The target is a cupin domain-containing protein from a Poribacteria bacterium, or possibly one domain of it. The site is a largely hydrophobic patch of beta strands, bordered by loops carrying polar and acidic side chains.

Target sequence: MAEQLIEEATGASTGRAALTLARGDDLTVVLTAMTAGTVLHEHRAPSSATVVALKGNMVFSSSTENIRLEQGEAVVFTADVLHAVEANEDSVFLIVIGGKNP

The starting design is a 66-residue minibinder: QIAKINMKPLFEAEEEGETEEELKKKFKKVKEEAKKKLKGFSDEAKRNNMAAIYIVYLLRLEELNN

The two are predicted to dock like this:
């Protein structure tokens, strides 16, 4: 699954691919792949989230700090945090994010 | 608010094949450390983090049983 998602990301013009694993009223679970050098530019999440690096290496950047994540490391942030993500190598990460409305 | 959470114990295989009981101890340890780091975070953020830890634990447990 993770390898196939990286292959899909490689073929995508954005360098990203995602698969929603679960969607509920209160919580959404997404698996995301980003190829090396891909940047998800500065934005806010719709709600609080946890992001777990399953494979690869990425940097989570905010106005106050840069957090490097390798396999098994995660970041938790609130919705008000403006952030960007850069993949230093082909990476797969799990996003668990709160949902308000479908 | 931002916090970094260490779930590496759930990804680390030690010397020999890991038992379910050993993995469960790691899961409990990761949960307790995360609770300390997330003091003052909203209930939503804590819930999302706990769900993420549990999902990772289930993924590792499935690998153990295969």
């Amino acid at each position: 699954m993770a390898e196939q998602l990286i292959e899909e990301a490689t073929g995508a013009s954005t360098g990203r691919a995602a698969l929603t694993l679960a969607r509920g009223d209160d919580l959404t679970v997404v698996l995301t792949a980003m190829t090396a050098g891909t940047v998800l530019h500065e934005h806010r999440a719709p709600s609080s989230a946890t992001v777990v690096a399953l494979k690869g290496n990425m940097v989570f950047s905010s106005s106050t700090e840069n957090i490097r994540l390798e396999q098994g490391e995660a970041v938790v942030f609130t919705a008000d945090v403006l952030h960007a993500v850069e993949a230093n190598e082909d990476s797969v990460f799990l996003i668990v994010i709160g949902g308000k409305n479908p | 608010q931002i916090a970094k959470i260490n779930m590496k114990p759930l990804f680390e295989a030690e010397e020999e094949g890991e038992t379910e009981e050993e993995l469960k101890k790691k899961f409990k340890k990761v949960k307790e450390e995360a609770k300390k780091k997330l003091k003052g975070f909203s209930d939503e953020a804590k819930r999302n983090n706990m769900a993420a830890i549990y999902i990772v634990y289930l993924l590792r447990l499935e690998e153990l049983n295969n």

The binder's first strand pairs with the target's Ala74 and Val76, while its second helix lies across Thr50, Leu94 and Val96. All structures and outcomes here are computed predictions, untested by experiment. Each step mutates the baseline, the best design so far. Mutated residues are always the binder's, and the partners they touch are the target's.

The first step changes glutamine 1 to tryptophan and phenylalanine 41 to leucine. Gln1 hydrogen-bonds to Thr78, and Phe41 rests on Val76. The predicted effect is negative. Trp1 keeps the hydrogen bonds, but Leu41 hardly reaches Val76, so thinner hydrophobic cover may be the cost.

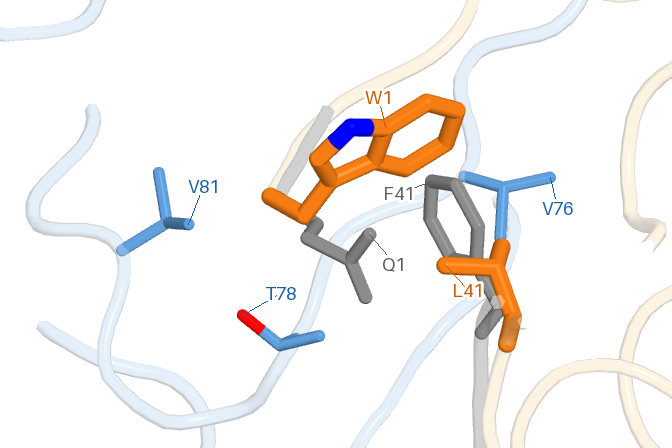
Glutamine 1 to tryptophan and phenylalanine 41 to leucine, with old side chains gray, new ones orange, and the target's Val76, Thr78 and Val81 blue. Dashes in these pictures mark polar contacts in a single prediction; some don't hold up in repeat predictions, and the text doesn't count them.

Next come lysine 4 to leucine and asparagine 48 to serine. Lys4 lies along Ile67 and Leu69 and forms a salt bridge with Glu73; Asn48 touches Ile97 and bonds to the backbone of the target's Ser48. Computed binding goes up, and both mutations enter the baseline. Leu4 keeps only Ile67, while the new serine nestles against Ala49 and Val96 and hydrogen-bonds to Thr50. The binder's Arg47 also gains a bond to the Asp26 backbone. A shorter side chain may seat the helix better, though either mutation could be responsible.

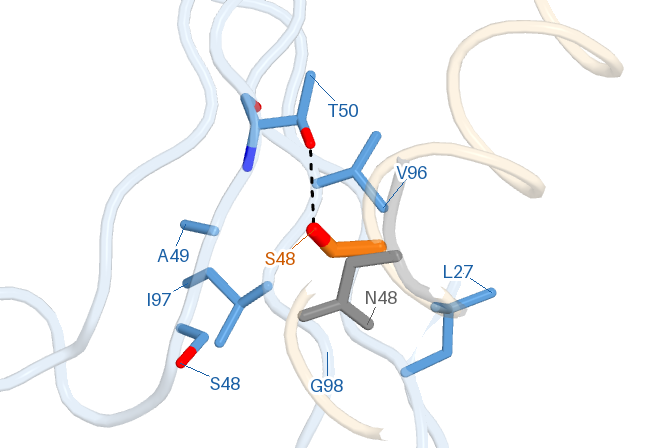
Asparagine 48 to serine, near the target's Ala49, Thr50 and Val96.

Leucine 4 to lysine, at the Ile67 contact, is paired with alanine 45 to isoleucine, where the helix just grazes Thr50 and Val76. The design ranks lower, although the Glu73 salt bridge returns and Ile45 reaches Val76, Phe77 and Thr78. The extra bulk may shift the binder, whose Leu38 loses Val76.

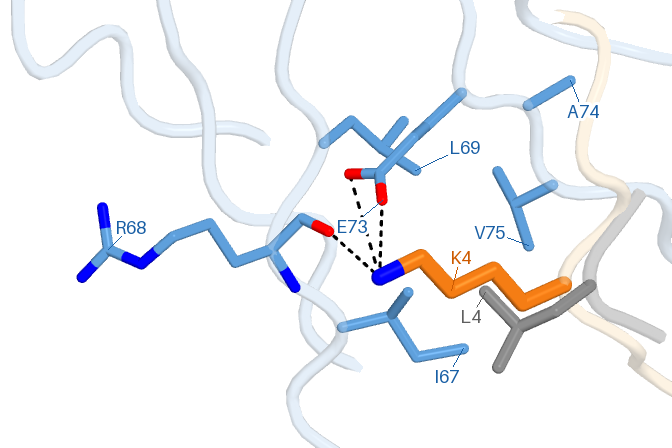
Leucine 4 to lysine, beside the target's Ile67, Arg68 and Glu73.

Arginine 47 to glutamate comes with leucine 59 to isoleucine. Arg47 hydrogen-bonds to the backbones of Asp26 and Gly98, whereas Leu59 only brushes Leu54. The pair is predicted to be deleterious. Ile59 has no lasting contact, and Glu47 loses the bonds, probably because a carboxylate cannot donate to backbone carbonyls.

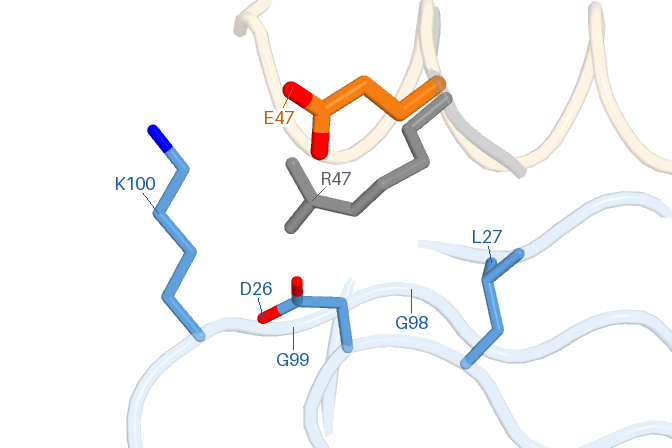
Arginine 47 to glutamate, by the target's Asp26, Leu27 and Gly98.

Another step combines arginine 47 to glutamate, again at the Asp26 and Gly98 loops, with alanine 45 to valine, near Val76. Computed binding goes down. Val45 meets Val76 and Thr78, but the arginine's bonds disappear and the binder's Leu38 again leaves Val76. Lost bonds, crowding or both could explain it.

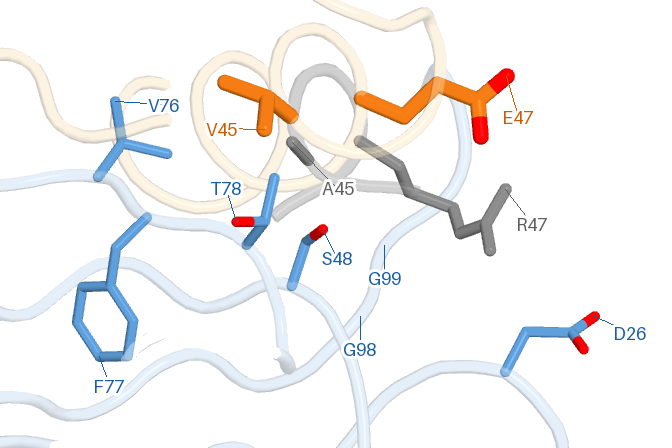
Alanine 45 to valine and arginine 47 to glutamate, with the target's Asp26, Val76, Thr78 and Gly98.

Lysine 8 to tyrosine and leucine 38 to tyrosine follow. Lys8 forms salt bridges with Glu70 and Glu73, and Leu38 leans on Val76. This variant ranks lower. Tyr38 makes only glancing contact, and Tyr8 retains just the backbone bond to Gly72, suggesting that this acidic corner prefers a positive charge.

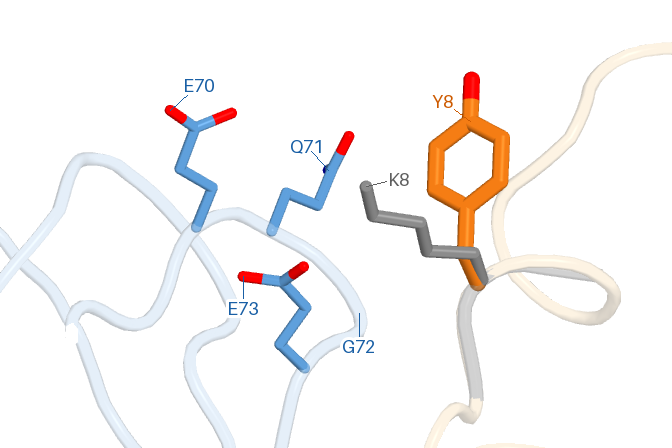
Lysine 8 to tyrosine, facing the target's Glu70, Gly72 and Glu73.

The same lysine 8 to tyrosine is then joined by isoleucine 5 to asparagine, in a strand residue that pairs with Ala74 and touches Val76. The predicted effect is negative. The backbone bonds survive, but the salt bridges and this Val76 contact vanish. Both side chains plausibly suit their neighbours less well.

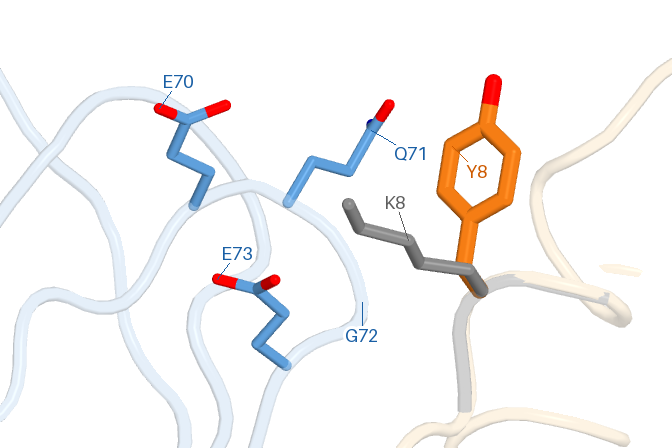
Lysine 8 to tyrosine, alongside the target's Glu70, Gln71 and Glu73.

Leucine 4 to tyrosine accompanies alanine 52 to glycine. Leu4 touches Ile67, and Ala52 sits against Thr50 and Val96. Computed binding stays about level, and the baseline stands. Tyr4 hydrogen-bonds to Glu73 while Gly52 gives up most of its packing, so a gain may offset a loss.

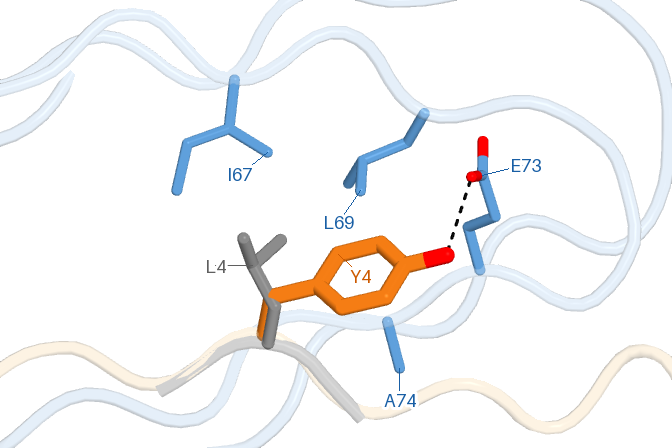
Leucine 4 to tyrosine, near the target's Ile67, Leu69 and Glu73.

Now the mutations are phenylalanine 11 to lysine and glutamate 44 to leucine. Phe11 covers Leu54, Gln71 and Gly72; Glu44 touches the target's Ser47 and Gly98 and hydrogen-bonds to its Ser48. The combination is predicted to be deleterious. Lys11 keeps the same neighbours, and Leu44 merely skims the loops. A charge beside Leu54, or a greasy group among polar loops, may fit poorly.

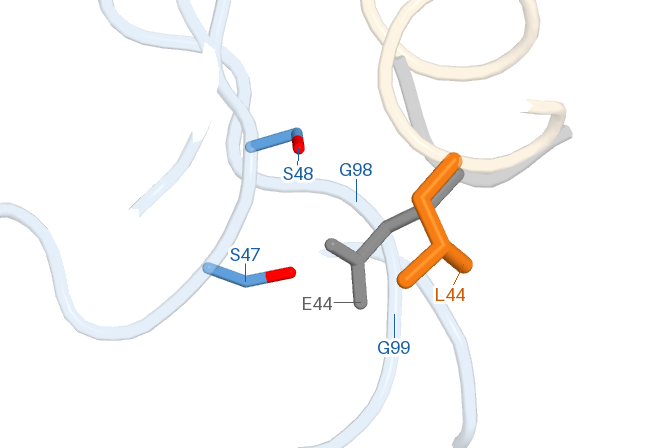
Glutamate 44 to leucine, by the target's Ser47, Ser48 and Gly98.

In the second helix, alanine 52 to asparagine goes with isoleucine 55 to valine. Ala52 faces Thr50 and Val96, and Ile55 spans Val29 and Leu94. Computed binding drops. Asn52 adds bonds to the Thr50 and Leu94 backbones, but Val55 no longer reaches Val29. The new bonds may not repay burying a polar group and shortening a hydrophobic one.

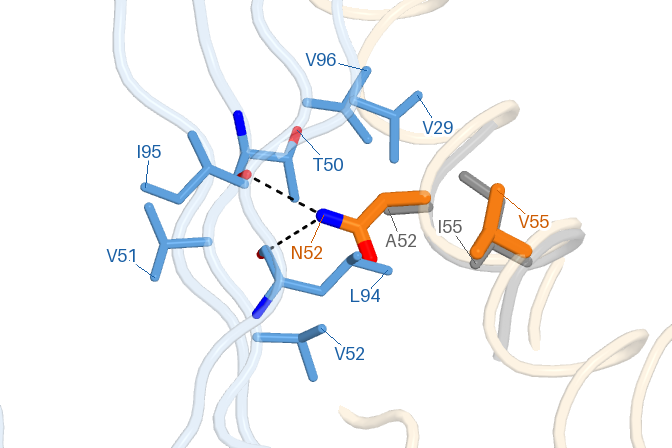
Alanine 52 to asparagine and isoleucine 55 to valine, over the target's Val29, Thr50, Leu94 and Val96.

Serine 42 to proline and leucine 59 to methionine alter residues in faint contact with the target's Ser48 and Leu54, respectively. The design ranks higher and becomes the baseline, carrying both. Pro42 settles against Thr78, while Met59 stays marginal. Proline may also stiffen the loop leading into the helix, though its effect is not isolated. The binder's Glu44 loses its bonds to the target's Ser48, so those appear dispensable.

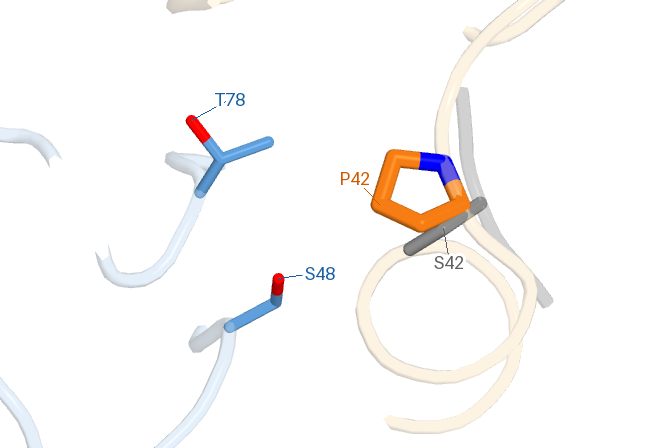
Serine 42 to proline, with the target's Ser48 and Thr78.

Proline 9 to glutamate and lysine 24 to arginine involve residues with no persistent target contact. The pair is predicted to be neutral and is not kept. Neither replacement engages the target, which probably explains the indifference.

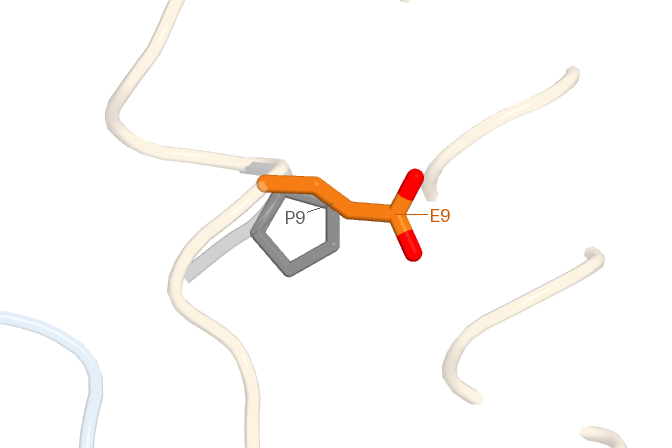
Proline 9 to glutamate, with no target residue close enough to draw.

Leucine 4 to phenylalanine is tested with asparagine 49 to serine. Leu4 contacts Ile67; Asn49 touches Val76 and bonds through its backbone to Thr50. The ranking hardly moves, so the baseline remains. Ser49 preserves those interactions, and Phe4 spreads onto Leu69 and Glu73. Wider contact here brings no evident reward.

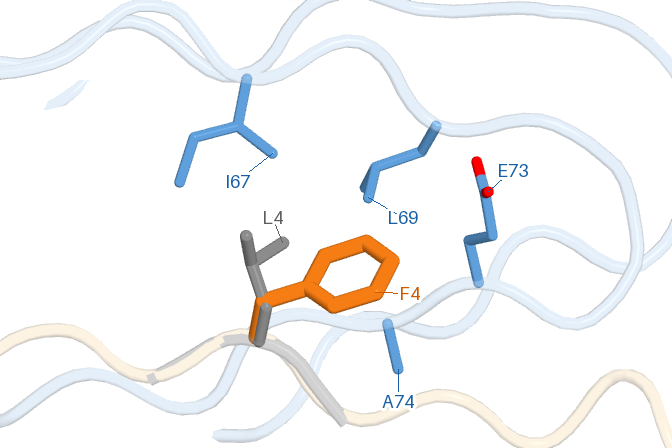
Leucine 4 to phenylalanine, beside the target's Ile67, Leu69 and Glu73.

Methionine 7 to asparagine arrives with phenylalanine 41 to tyrosine. Met7 reaches Val52 and shares a backbone bond with Gly72, while Phe41 covers Val76. Computed binding falls sharply. Asn7 loses both interactions, and Tyr41 scarcely meets Val76. Added polarity over two hydrophobic spots is a likely cause.

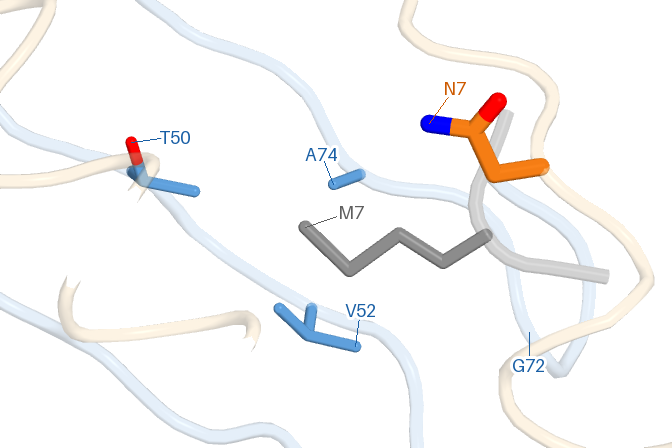
Methionine 7 to asparagine, near the target's Val52, Gly72 and Ala74.

Asparagine 6 to serine, at a slight contact with Gly72, is combined with arginine 47 to serine, at the bonds to Asp26 and Gly98. The predicted effect is negative. Ser6 behaves much as before, but the serine at 47 loses the bonds. As with glutamate, the arginine's long, hydrogen-donating side chain seems to be missed.

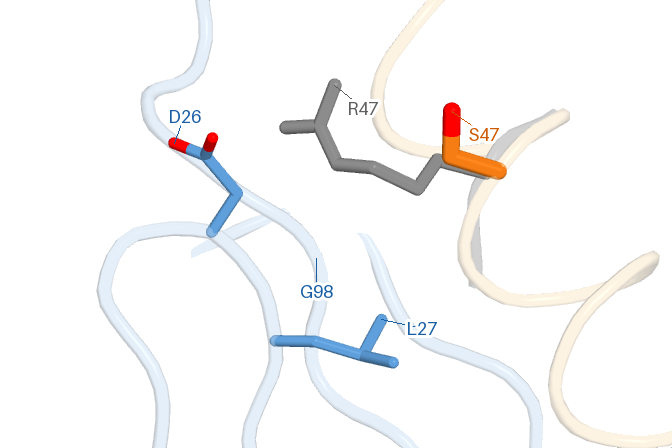
Arginine 47 to serine, by the target's Asp26, Leu27 and Gly98.

Then come leucine 38 to arginine, over Val76, and isoleucine 55 to leucine, over Val29 and Leu94. Computed binding is essentially unchanged, leaving the baseline in place. Arg38 largely lets go of Val76, suggesting that contact is secondary. Leu55 holds both partners, as the shorter valine did not.

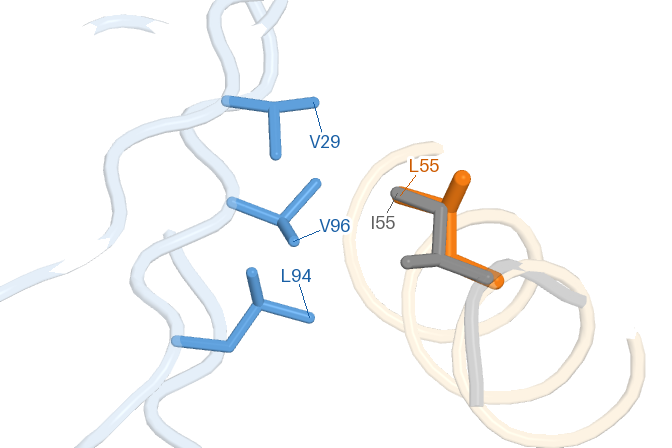
Isoleucine 55 to leucine, against the target's Val29, Leu94 and Val96.

Alanine 3 to leucine and proline 42 to leucine change a backbone partner of Val76 and the residue resting on Thr78. The result ranks lower. Leu3 keeps the strand pairing, but Leu42 barely reaches Thr78, and the binder's Ile5 and Phe41 slip off Val76. Added bulk or a looser loop could be disturbing this cluster.

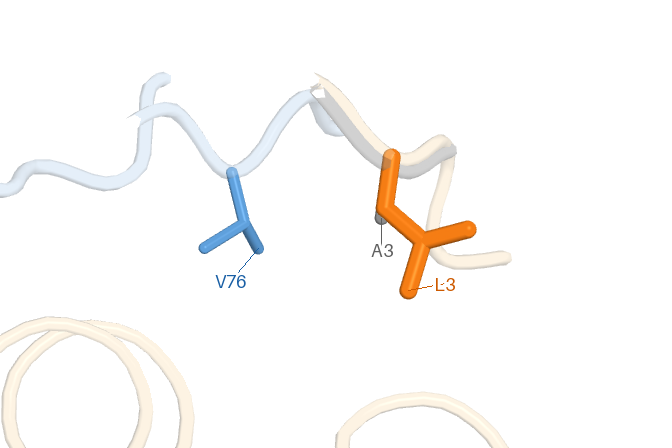
Alanine 3 to leucine, next to the target's Val76.

Glutamine 1 to proline is paired with methionine 7 to lysine. Gln1 bonds to Thr78, and Met7 contacts Val52. The predicted effect is strongly negative. Pro1 loses some hydrogen bonding to Thr78. Lys7 still reaches Val52 and adds Ala74, but it probably pays heavily for placing a charge among hydrophobic residues.

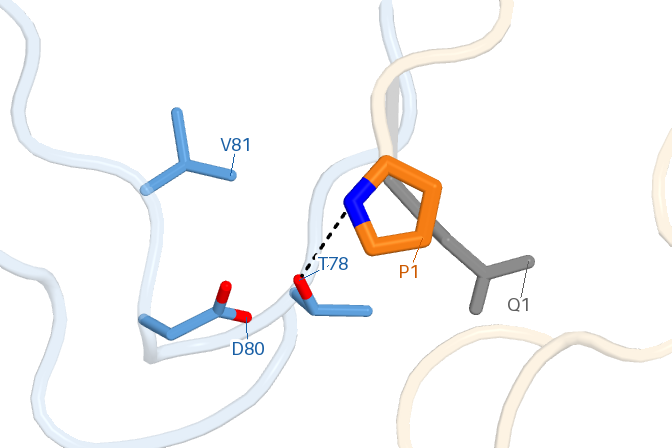
Glutamine 1 to proline, near the target's Thr78, Asp80 and Val81.

Methionine 7 to tyrosine, at the Val52 contact, goes with serine 48 to tryptophan, where the binder bonds to Thr50. The design ranks far lower. Tyr7 keeps Val52, though it may be too rigid or polar there. Trp48 abandons Thr50 for Asp26, Leu27 and Gly98, and the binder's Arg47 loses Asp26, suggesting the ring is too large for the serine's niche.

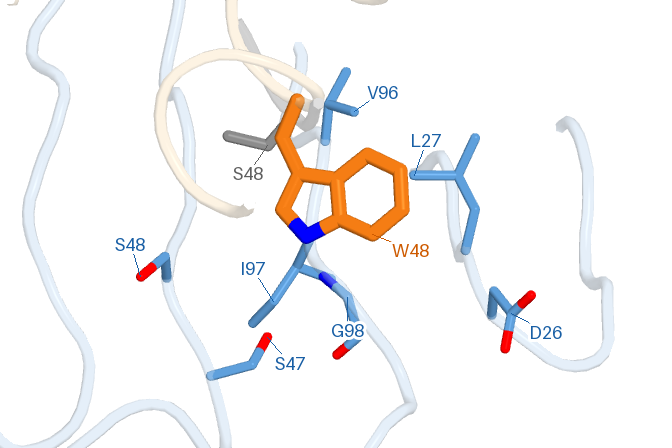
Serine 48 to tryptophan, among the target's Asp26, Leu27, Val96 and Gly98.

The best design carries lysine 4 to leucine, serine 42 to proline, asparagine 48 to serine and leucine 59 to methionine. It ranks far higher than the start, with a confidently predicted interface.

Final sequence: QIALINMKPLFEAEEEGETEEELKKKFKKVKEEAKKKLKGFPDEAKRSNMAAIYIVYLMRLEELNN

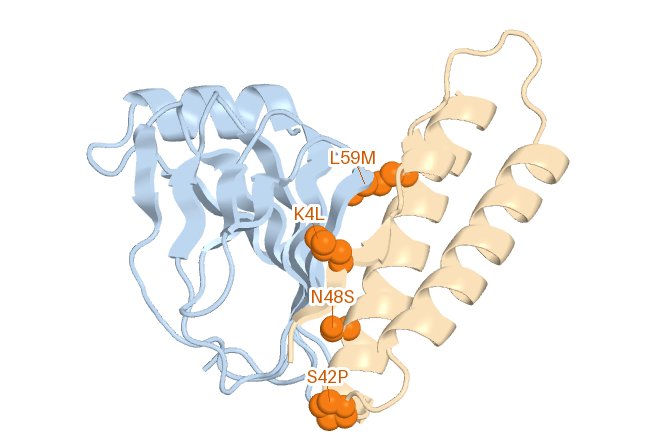
The final complex, with the target pale blue, the binder pale orange, and side chains that differ from the start as orange spheres.

Because mutations come in pairs, individual preferences remain inferences. The predictions favor a binder whose opening residues pair with the target's backbone at Gly72, Ala74, Val76 and Thr78. Hydrophobic side chains complete that edge: Ile5 and Phe41 over Val76, Phe11 over Leu54, and especially Met7 against Val52, since every design replacing it ranks far lower. Lys8 suits the acidic Glu70 and Glu73, while position 4 appears to accept leucine or an aromatic ring.

Around the binder's second helix, the predictions favor proline at 42 beside Thr78, arginine at 47 reaching Asp26 and Gly98, a small serine at 48 bonding to Thr50, and isoleucine or leucine at 55 spanning Val29 and Leu94. Positions 45 and 52 are best kept small. Avoid bulk in these tight spaces, polar or charged groups against Val52, and replacements that give up the reach and positive charge of Lys8 or Arg47.